Designing a minibinder for ferredoxin fas2

A tyrosine stands out from a helix of Ferrimicrobium ferredoxin fas2, beside two glycines that leave the neighbouring surface low and open. This patch is the site for a 70-residue helical minibinder. All structures and binding outcomes here are computed predictions, and none comes from an experiment.

Target sequence: MFPMNIAAMSSSPTYGYEDLADLIQLMTGDEKHDASAHSTLDVLWVLYDSVLKVDRGSINDPMRDRLMISKGHGPMALYAVLVAKQMMTVDELRTYGEFNSSLGWHPDRLRIQAVEISSGSLGHGLAIAIGSAYGLSLRSSSPPQVFCLLGDGELDEGSVHEAIALAARLGLGNLTAVVIDNRSSTHGWPAGIAGRFEVEGWVASTVAGRDHRALEAALCYEGSAPKAEPRVVVCEIDD

Starting binder: GEPDEAIRIIFYYILIDAGVDITEEEYEEMHEGKTAKDVLREILRDLEENYDTEDPLIKGIIRLIRELIR

Here is the predicted structure of the unmutated complex.
């Protein structure tokens, strides 16, 4: 008599970076948006694959690392990455195509997936990140990290400029802004976007935005002494 | 962006991630008919009058409120 052995449920498929284009296509129903059309894809992959201290098992842990994405930046790329990292299921992914654009979907119930997209104007992502970083710092002397993904077009908004200054005044050493610079060329000086943040007291670096090794090195944070300054990583995209 | 909305957002997320047990509905009710700065001034007064201002959580919240209403 054969022992009754219920075949192990197939685990979620193992996805790599190379699978993200197909996952994105499940949401669009379109045949052809190349993954390279998503300027945030590489940064999001590196963050969830190598940097953020969060996974499916810690999705509800109040001390998890956070990612905030400002309005209009890569919700489909984010969802594909989350499925690939087993933080969201393919079945869940299919339901998000039923909402009016991924930009209208509110992720509060899924904070680990952490797209806090304001219904207002550009720049509210950084406000959310400031509040979160400050609140976490009150709770622990070694707080979780908060990352905020921004487009370069948002930097001219007055509310974003004020938020940049506030974060520095508060000394938010657990806050990292990640700026996608997706213009076709750098605006002259290497200190352009980075210089804007440095004037306010941030620590800045600039990297090639599709180079996974450079991204990991710049985004990785050391577990040494707490920092007193927020940091910015400017990710240059030249597609 | 509305400056008042940004202030409300910043303060809500400090409360949540500092571990304050408040629902989004309760937070929005505090602001009903009031500006964010007026709500923050009321909270600041309450904290200074009725709480131990040497408690690190209270002190940190007071500091943030002062920066937000500045």
């Amino acid at each position: 008599m054969f022992p009754m052995n219920i075949a192990a449920m197939s685990s979620s498929p193992t996805y790599g970076y190379e699978d993200l284009a197909d996952l994105i296509q499940l949401m669009t129903g379109d045949e052809k948006h190349d993954a390279s059309a998503h300027s945030t894809l590489d940064v999001l992959w590196v963050l969830y694959d190598s940097v953020l201290k969060v996974d499916r098992g810690s999705i509800n842990d109040p001390m998890r690392d956070r990612l905030m994405i400002s309005k209009g930046h890569g919700p489909m790329a984010l969802y594909a990455v989350l499925v690939a990292k087993q933080m969201m299921t393919v079945d869940e992914l299919r339901t998000y195509g039923e909402f009016n654009s991924s930009l209208g979907w509110h992720p509060d119930r899924l904070r680990i997936q952490a797209v806090e997209i304001s219904s207002g104007s550009l720049g509210h992502g950084l406000a959310i990140a400031i509040g979160s970083a400050y609140g976490l710092s009150l709770r622990s002397s070694s707080p979780p990290q908060v990352f905020c993904l921004l487009g370069d077009g948002e930097l001219d908004e007055g509310s974003v400029h004020e938020a940049i200054a506030l974060a520095a005044r508060l000394g938010l050493g657990n806050l990292t802004a990640v700026v996608i610079d997706n213009r076709s060329s750098t605006h002259g000086w290497p200190a352009g976007i980075a210089g804007r943040f440095e004037v306010e007291g941030w620590v800045a670096s600039t990297v090639a935005g599709r180079d996974h090794r450079a991204l990991e090195a710049a985004l990785c944070y050391e577990g040494s002494a707490p920092k007193a300054e927020p940091r910015v990583v400017v990710c240059e995209i030249d597609d | 962006g509305e400056p008042d909305e940004a202030i409300r957002i910043i303060f809500y997320y400090i409360l949540i991630d500092a571990g304050v047990d408040i629902t989004e509905e309760e937070y929005e009710e505090m602001h009903e008919g009031k500006t964010a700065k007026d709500v923050l001034r009321e909270i600041l007064r309450d904290l200074e009058e009725n709480y131990d201002t040497e408690d690190p959580l209270i002190k940190g919240i007071i500091r943030l409120i002062r920066e937000l209403i500045r």

The binder's first helix lies along target H124 to L138, and its fourth helix meets target Y134, L138 and R169. Each mutant is made from, and compared with, the best binder so far, called the incumbent.

Would you expect E5->T to loosen this binder's hold on the target? Yes, the predicted hold loosens. Binder E5, in the first helix, rests against target H124, which the shorter threonine hardly reaches, though that loss may not be the whole explanation. The starting design remains the incumbent.

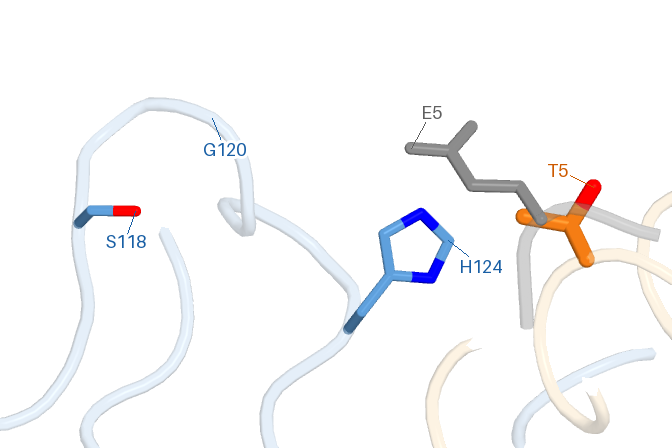
E5->T near target H124, with the old side chain gray, the new one orange and target residues blue. Here and below, any dashes link polar atoms that lie close in one sampled model; the text follows the consensus of the predictions, so the two can differ.

Do Y13->H and D17->N together make this binder stickier? Yes, it is predicted to be stickier, and both changes carry forward. Either ring at binder position 13 lies against target I128 and G131. At position 17, a salt bridge to target R66 becomes a hydrogen bond, while the bond to target S132 persists. A neutral amide may be easier to bury against target G135 and L136, but this mutant cannot separate the two changes.

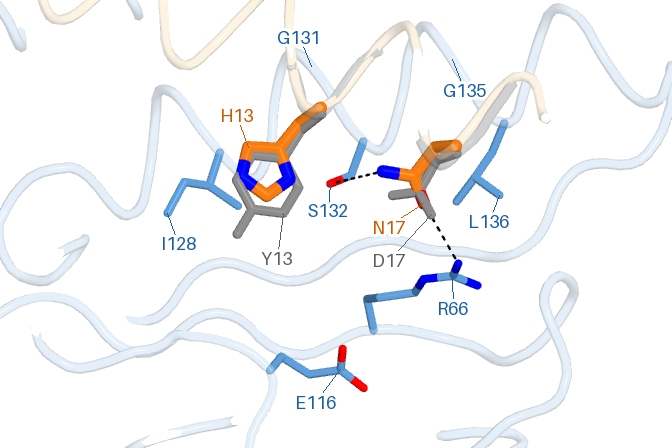
Y13->H and D17->N among target R66, I128, G131 and S132.

Does E2->L give a stronger binder, a weaker one, or no change? A stronger one, by prediction, and it becomes the incumbent. Glutamate in the binder's opening loop has no lasting partner, whereas leucine settles against target E162 and A163, and binder P3 now meets target S159. The gain plausibly comes from burying a nonpolar side chain and removing a negative charge near target E162.

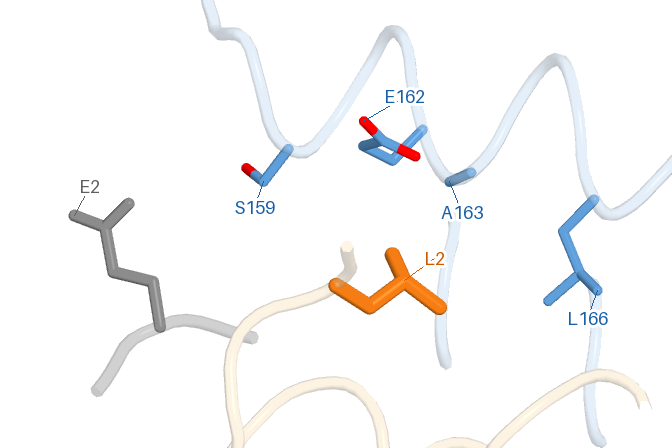
E2->L near target S159, E162 and A163, with the old binder laid onto the new pose.

Does I10->S strengthen or weaken the complex? It greatly weakens the modelled complex and is dropped. Binder I10, in the first helix, presses on target A127. Serine hydrogen-bonds to that residue's backbone instead, apparently a poor exchange for nonpolar bulk, and the binder's opening loop loses touch with target S159 and E162.

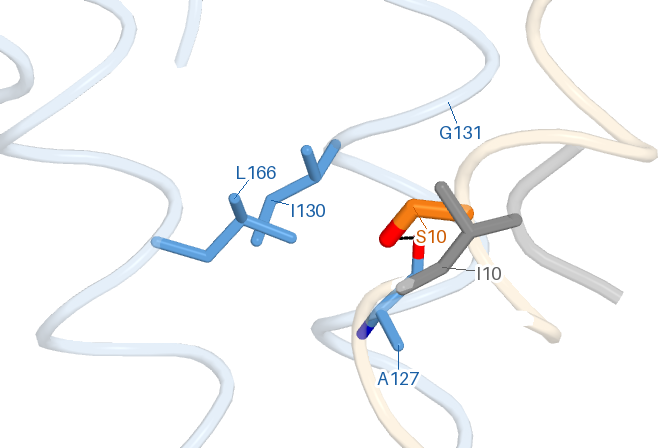
I10->S beside target A127, I130 and L166.

If the R70->D mutant were made, would it lose grip? No, its expected grip is about the same, so the incumbent stays. The binder's last residue no longer puts a positive charge near target R169, but aspartate finds no stable contact.

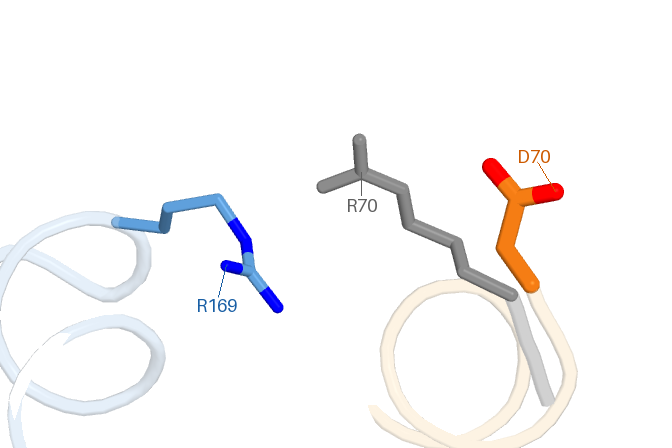
R70->D near target R169.

Is the mutant with I9->Q and H13->L a weaker or stronger partner? Much weaker, the prediction suggests, and neither change is kept. Binder I9 spans target H124, A127 and I128; glutamine hydrogen-bonds to H124 but gives up A127. Leucine at 13 keeps histidine's partners. Lost nonpolar packing at 9 is a reasonable suspect, although either change could be responsible.

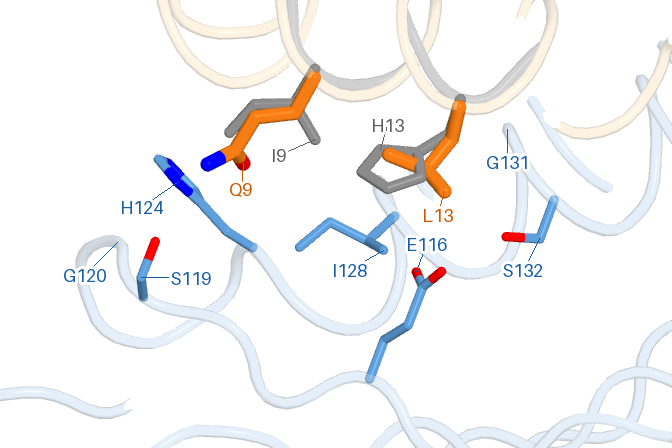
I9->Q and H13->L with target H124, I128 and G131.

Would you expect H13->V to loosen the hold? Yes, the computed hold loosens, and histidine stays. Valine touches target G131 and S132 but leaves I128, and binder I9 and N17 each lose a contact. A short, branched side chain may lack the reach this position needs.

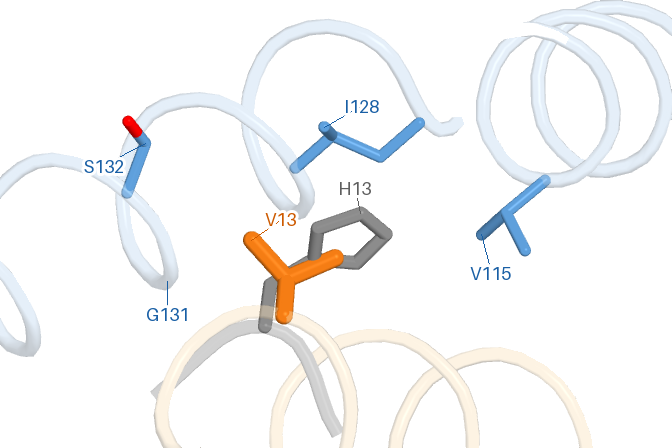
H13->V with target I128, G131 and S132.

Do L57->S and E67->H make the binder stickier? No, it is predicted to be about equally sticky, and neither is adopted. In the fourth helix, serine only grazes target L138, where leucine sat snugly, and histidine replaces the salt bridge to target R169 with a hydrogen bond. Neither original interaction looks essential, unless the changes offset each other.

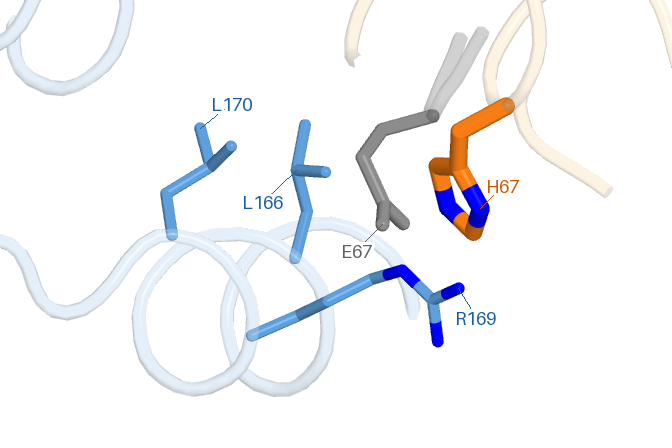
E67->H with target L166, R169 and L170.

Where does E67->Q belong: stronger binder, weaker binder, or no change? Essentially no predicted change, so glutamate stays. Glutamine hydrogen-bonds to target R169 and still leans on target L170, suggesting that the charge is dispensable.

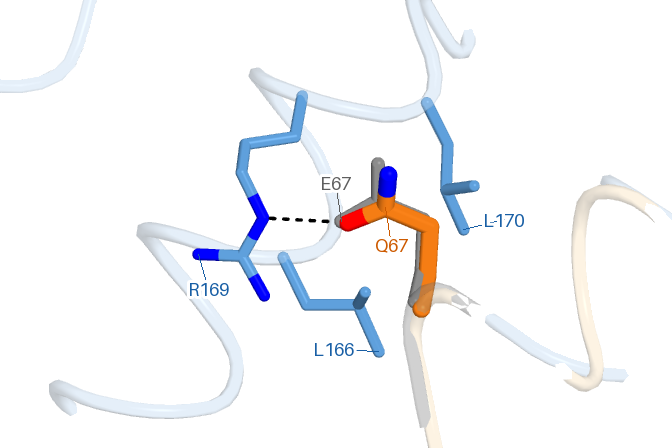
E67->Q beside target R169 and L170.

Does H13->Y strengthen or weaken the complex? It does neither in the model, and the incumbent stands. The restored tyrosine covers target I128 and G131 as histidine does. This points to D17->N as the likely source of the earlier paired gain.

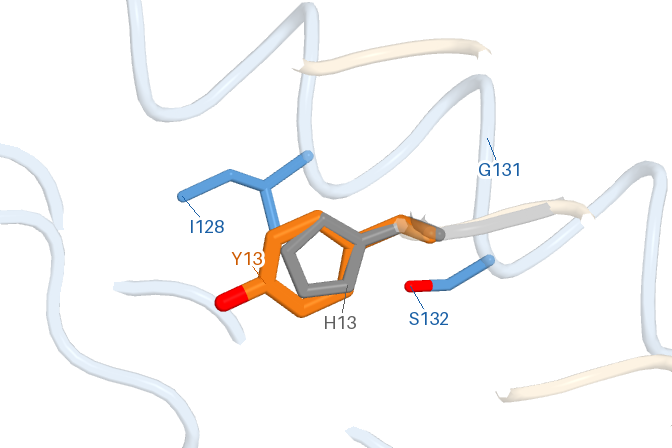
H13->Y over target I128, G131 and S132.

Would a mutant with G1->S and E5->P lose grip? No, its predicted grip holds about level, and it is set aside. Serine makes a backbone hydrogen bond to target E162, which glycine only brushes, while proline mostly lets go of target H124. Threonine loses that contact too and fares worse, so perhaps the new bond compensates, or proline suits the start of the helix.

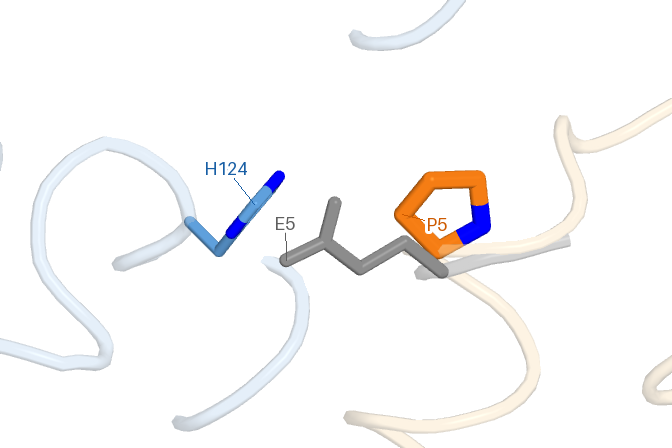
E5->P near target H124.

Is the mutant with L2->H and I14->H a weaker or stronger partner? Far weaker, by prediction, and it is discarded. In the incumbent, L2 lies on target E162 and A163, and I14 fits against target G131 and Y134. Polar rings may suit these spots poorly, but the mutant cannot be placed reliably on the target, so its contacts are unknown and neither change can be singled out.

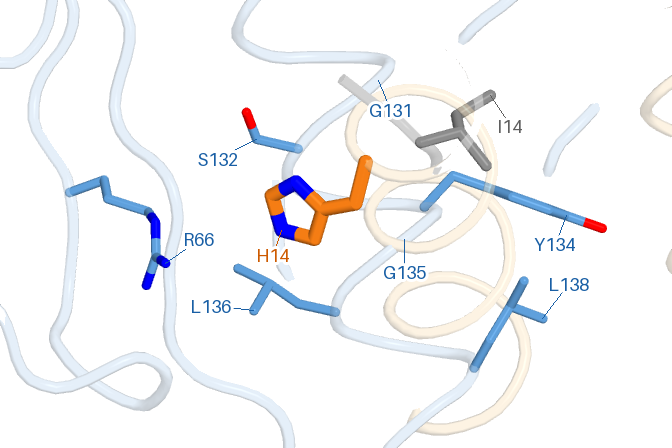
I14->H near target G131, Y134 and G135, with the mutant laid onto the earlier design's pose.

Would you expect G1->L to loosen the hold? No, the modelled hold is about unchanged, and glycine stays. The binder's first residue goes from skimming target E162 to making a backbone hydrogen bond with it, to no evident benefit.

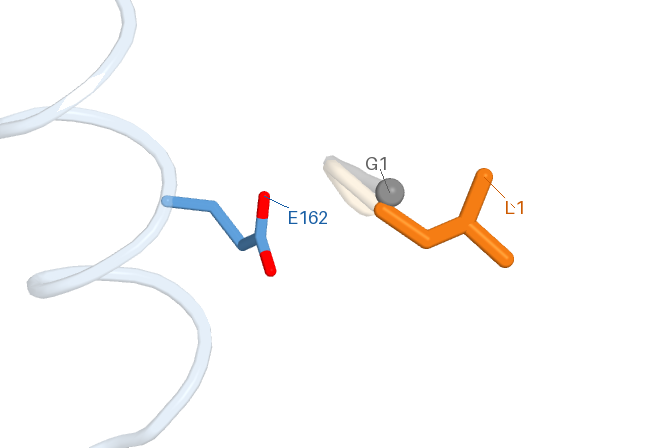
G1->L near target E162.

Do I10->V and R70->M make the binder stickier? No, the computed stickiness is similar, and the incumbent remains. Valine, unlike serine, preserves the nonpolar contact with target A127, which may be why it is tolerated. Methionine removes the like charge near target R169 without gaining a partner.

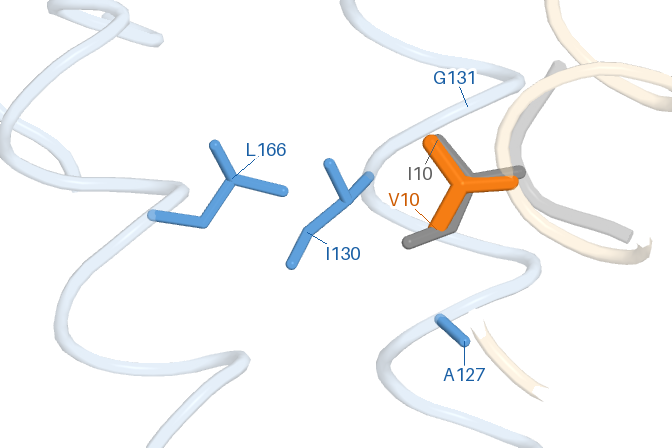
I10->V beside target A127, I130 and L166.

Do E5->V and L64->K give a stronger binder, a weaker one, or no change? A much weaker one is predicted, and both are dropped. Valine scarcely reaches target H124. Binder L64 bridges target Y134 and L170, but lysine keeps only Y134, and binder L57, G60 and R63 lose their contacts too. A charge in this nonpolar spot may unseat the fourth helix, though the change at 5 could contribute.

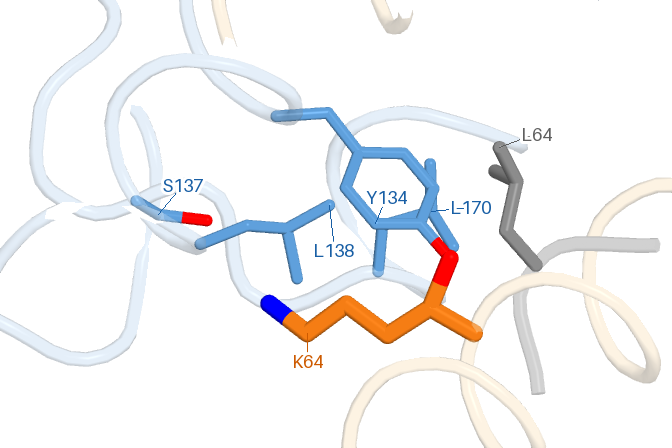
L64->K among target Y134, L138 and L170.

Does G1->R strengthen or weaken the complex? Neither, as modelled, so glycine stays again. Arginine makes the same backbone hydrogen bond to target E162 as serine and leucine do, suggesting that the side chain matters little here.

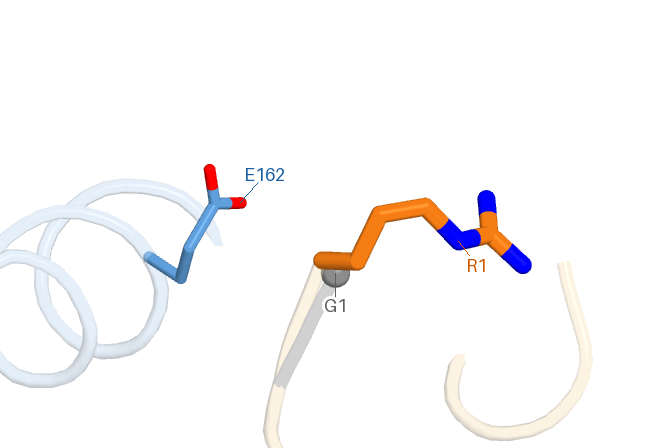
G1->R near target E162.

Would a mutant with N17->Q and R70->D lose grip? No, its expected grip is much the same, and it is not adopted. The longer amide keeps the hydrogen bond to target R66 and the surrounding packing, but loses the bond to target S132. Aspartate at the binder's end again finds no partner.

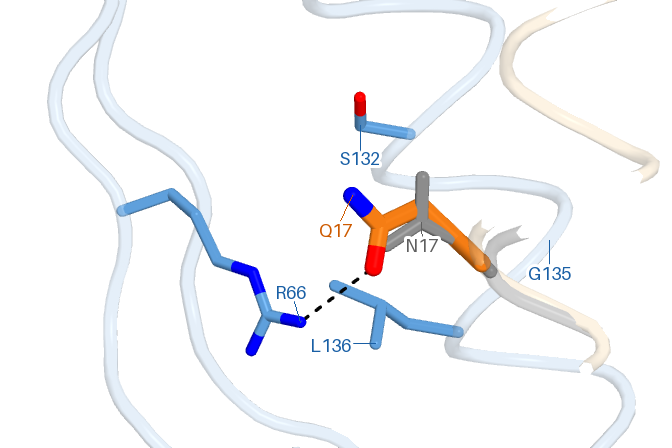
N17->Q with target R66, S132, G135 and L136.

Is the N17->V mutant a weaker or stronger partner? Apparently neither, by prediction, so asparagine stays. Valine gives up the hydrogen bonds to target R66 and S132, still nestles against target S132, G135 and L136, and gains a backbone bond with target R139. Filling this spot without a charge seems to matter more than the amide's bonds.

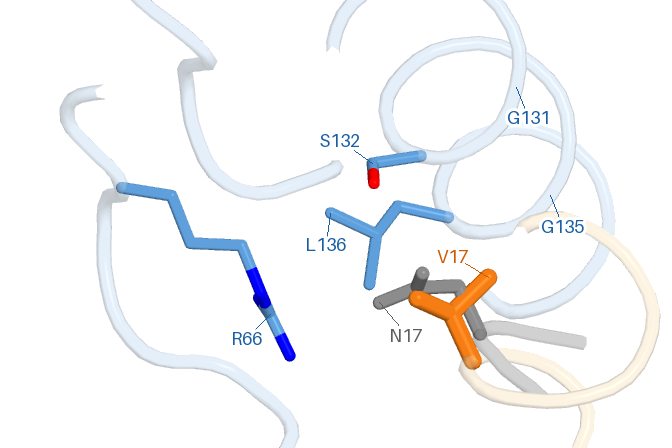
N17->V with target R66, S132, G135 and L136.

The best design carries E2->L, Y13->H and D17->N, and is predicted to bind far better than the start: GLPDEAIRIIFYHILINAGVDITEEEYEEMHEGKTAKDVLREILRDLEENYDTEDPLIKGIIRLIRELIR

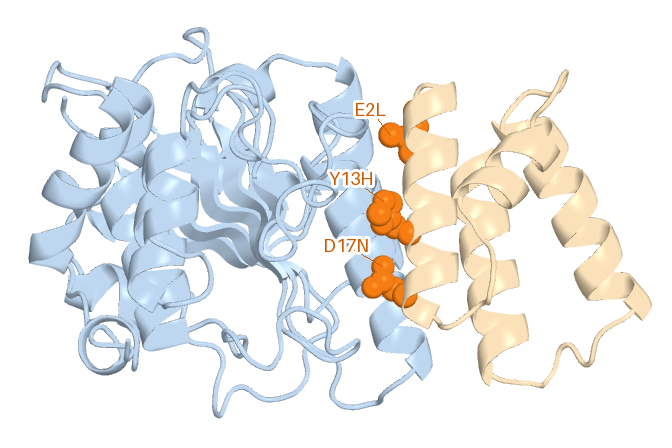
The final complex, with the target pale blue, the binder pale orange and the side chains from E2->L, Y13->H and D17->N as orange spheres.

The predictions favor a binder that lays its first helix along the target's glycine-bearing helix and covers nonpolar surface on either side. They favor leucine at binder position 2, against target E162 and A163; isoleucine or valine at 10, on target A127; a ring at 13 that reaches target I128; and an uncharged residue at 17, near target R66 and L136. Binder I9, I14 and L64 are best kept nonpolar, though the evidence for each comes from paired changes, and glutamate is preferred to threonine at 5.

Binder positions 1, 57, 67 and 70 tolerate the changes tried. The main thing to avoid is trading nonpolar packing in the middle of the interface for a polar or charged side chain, even one that makes a new hydrogen bond.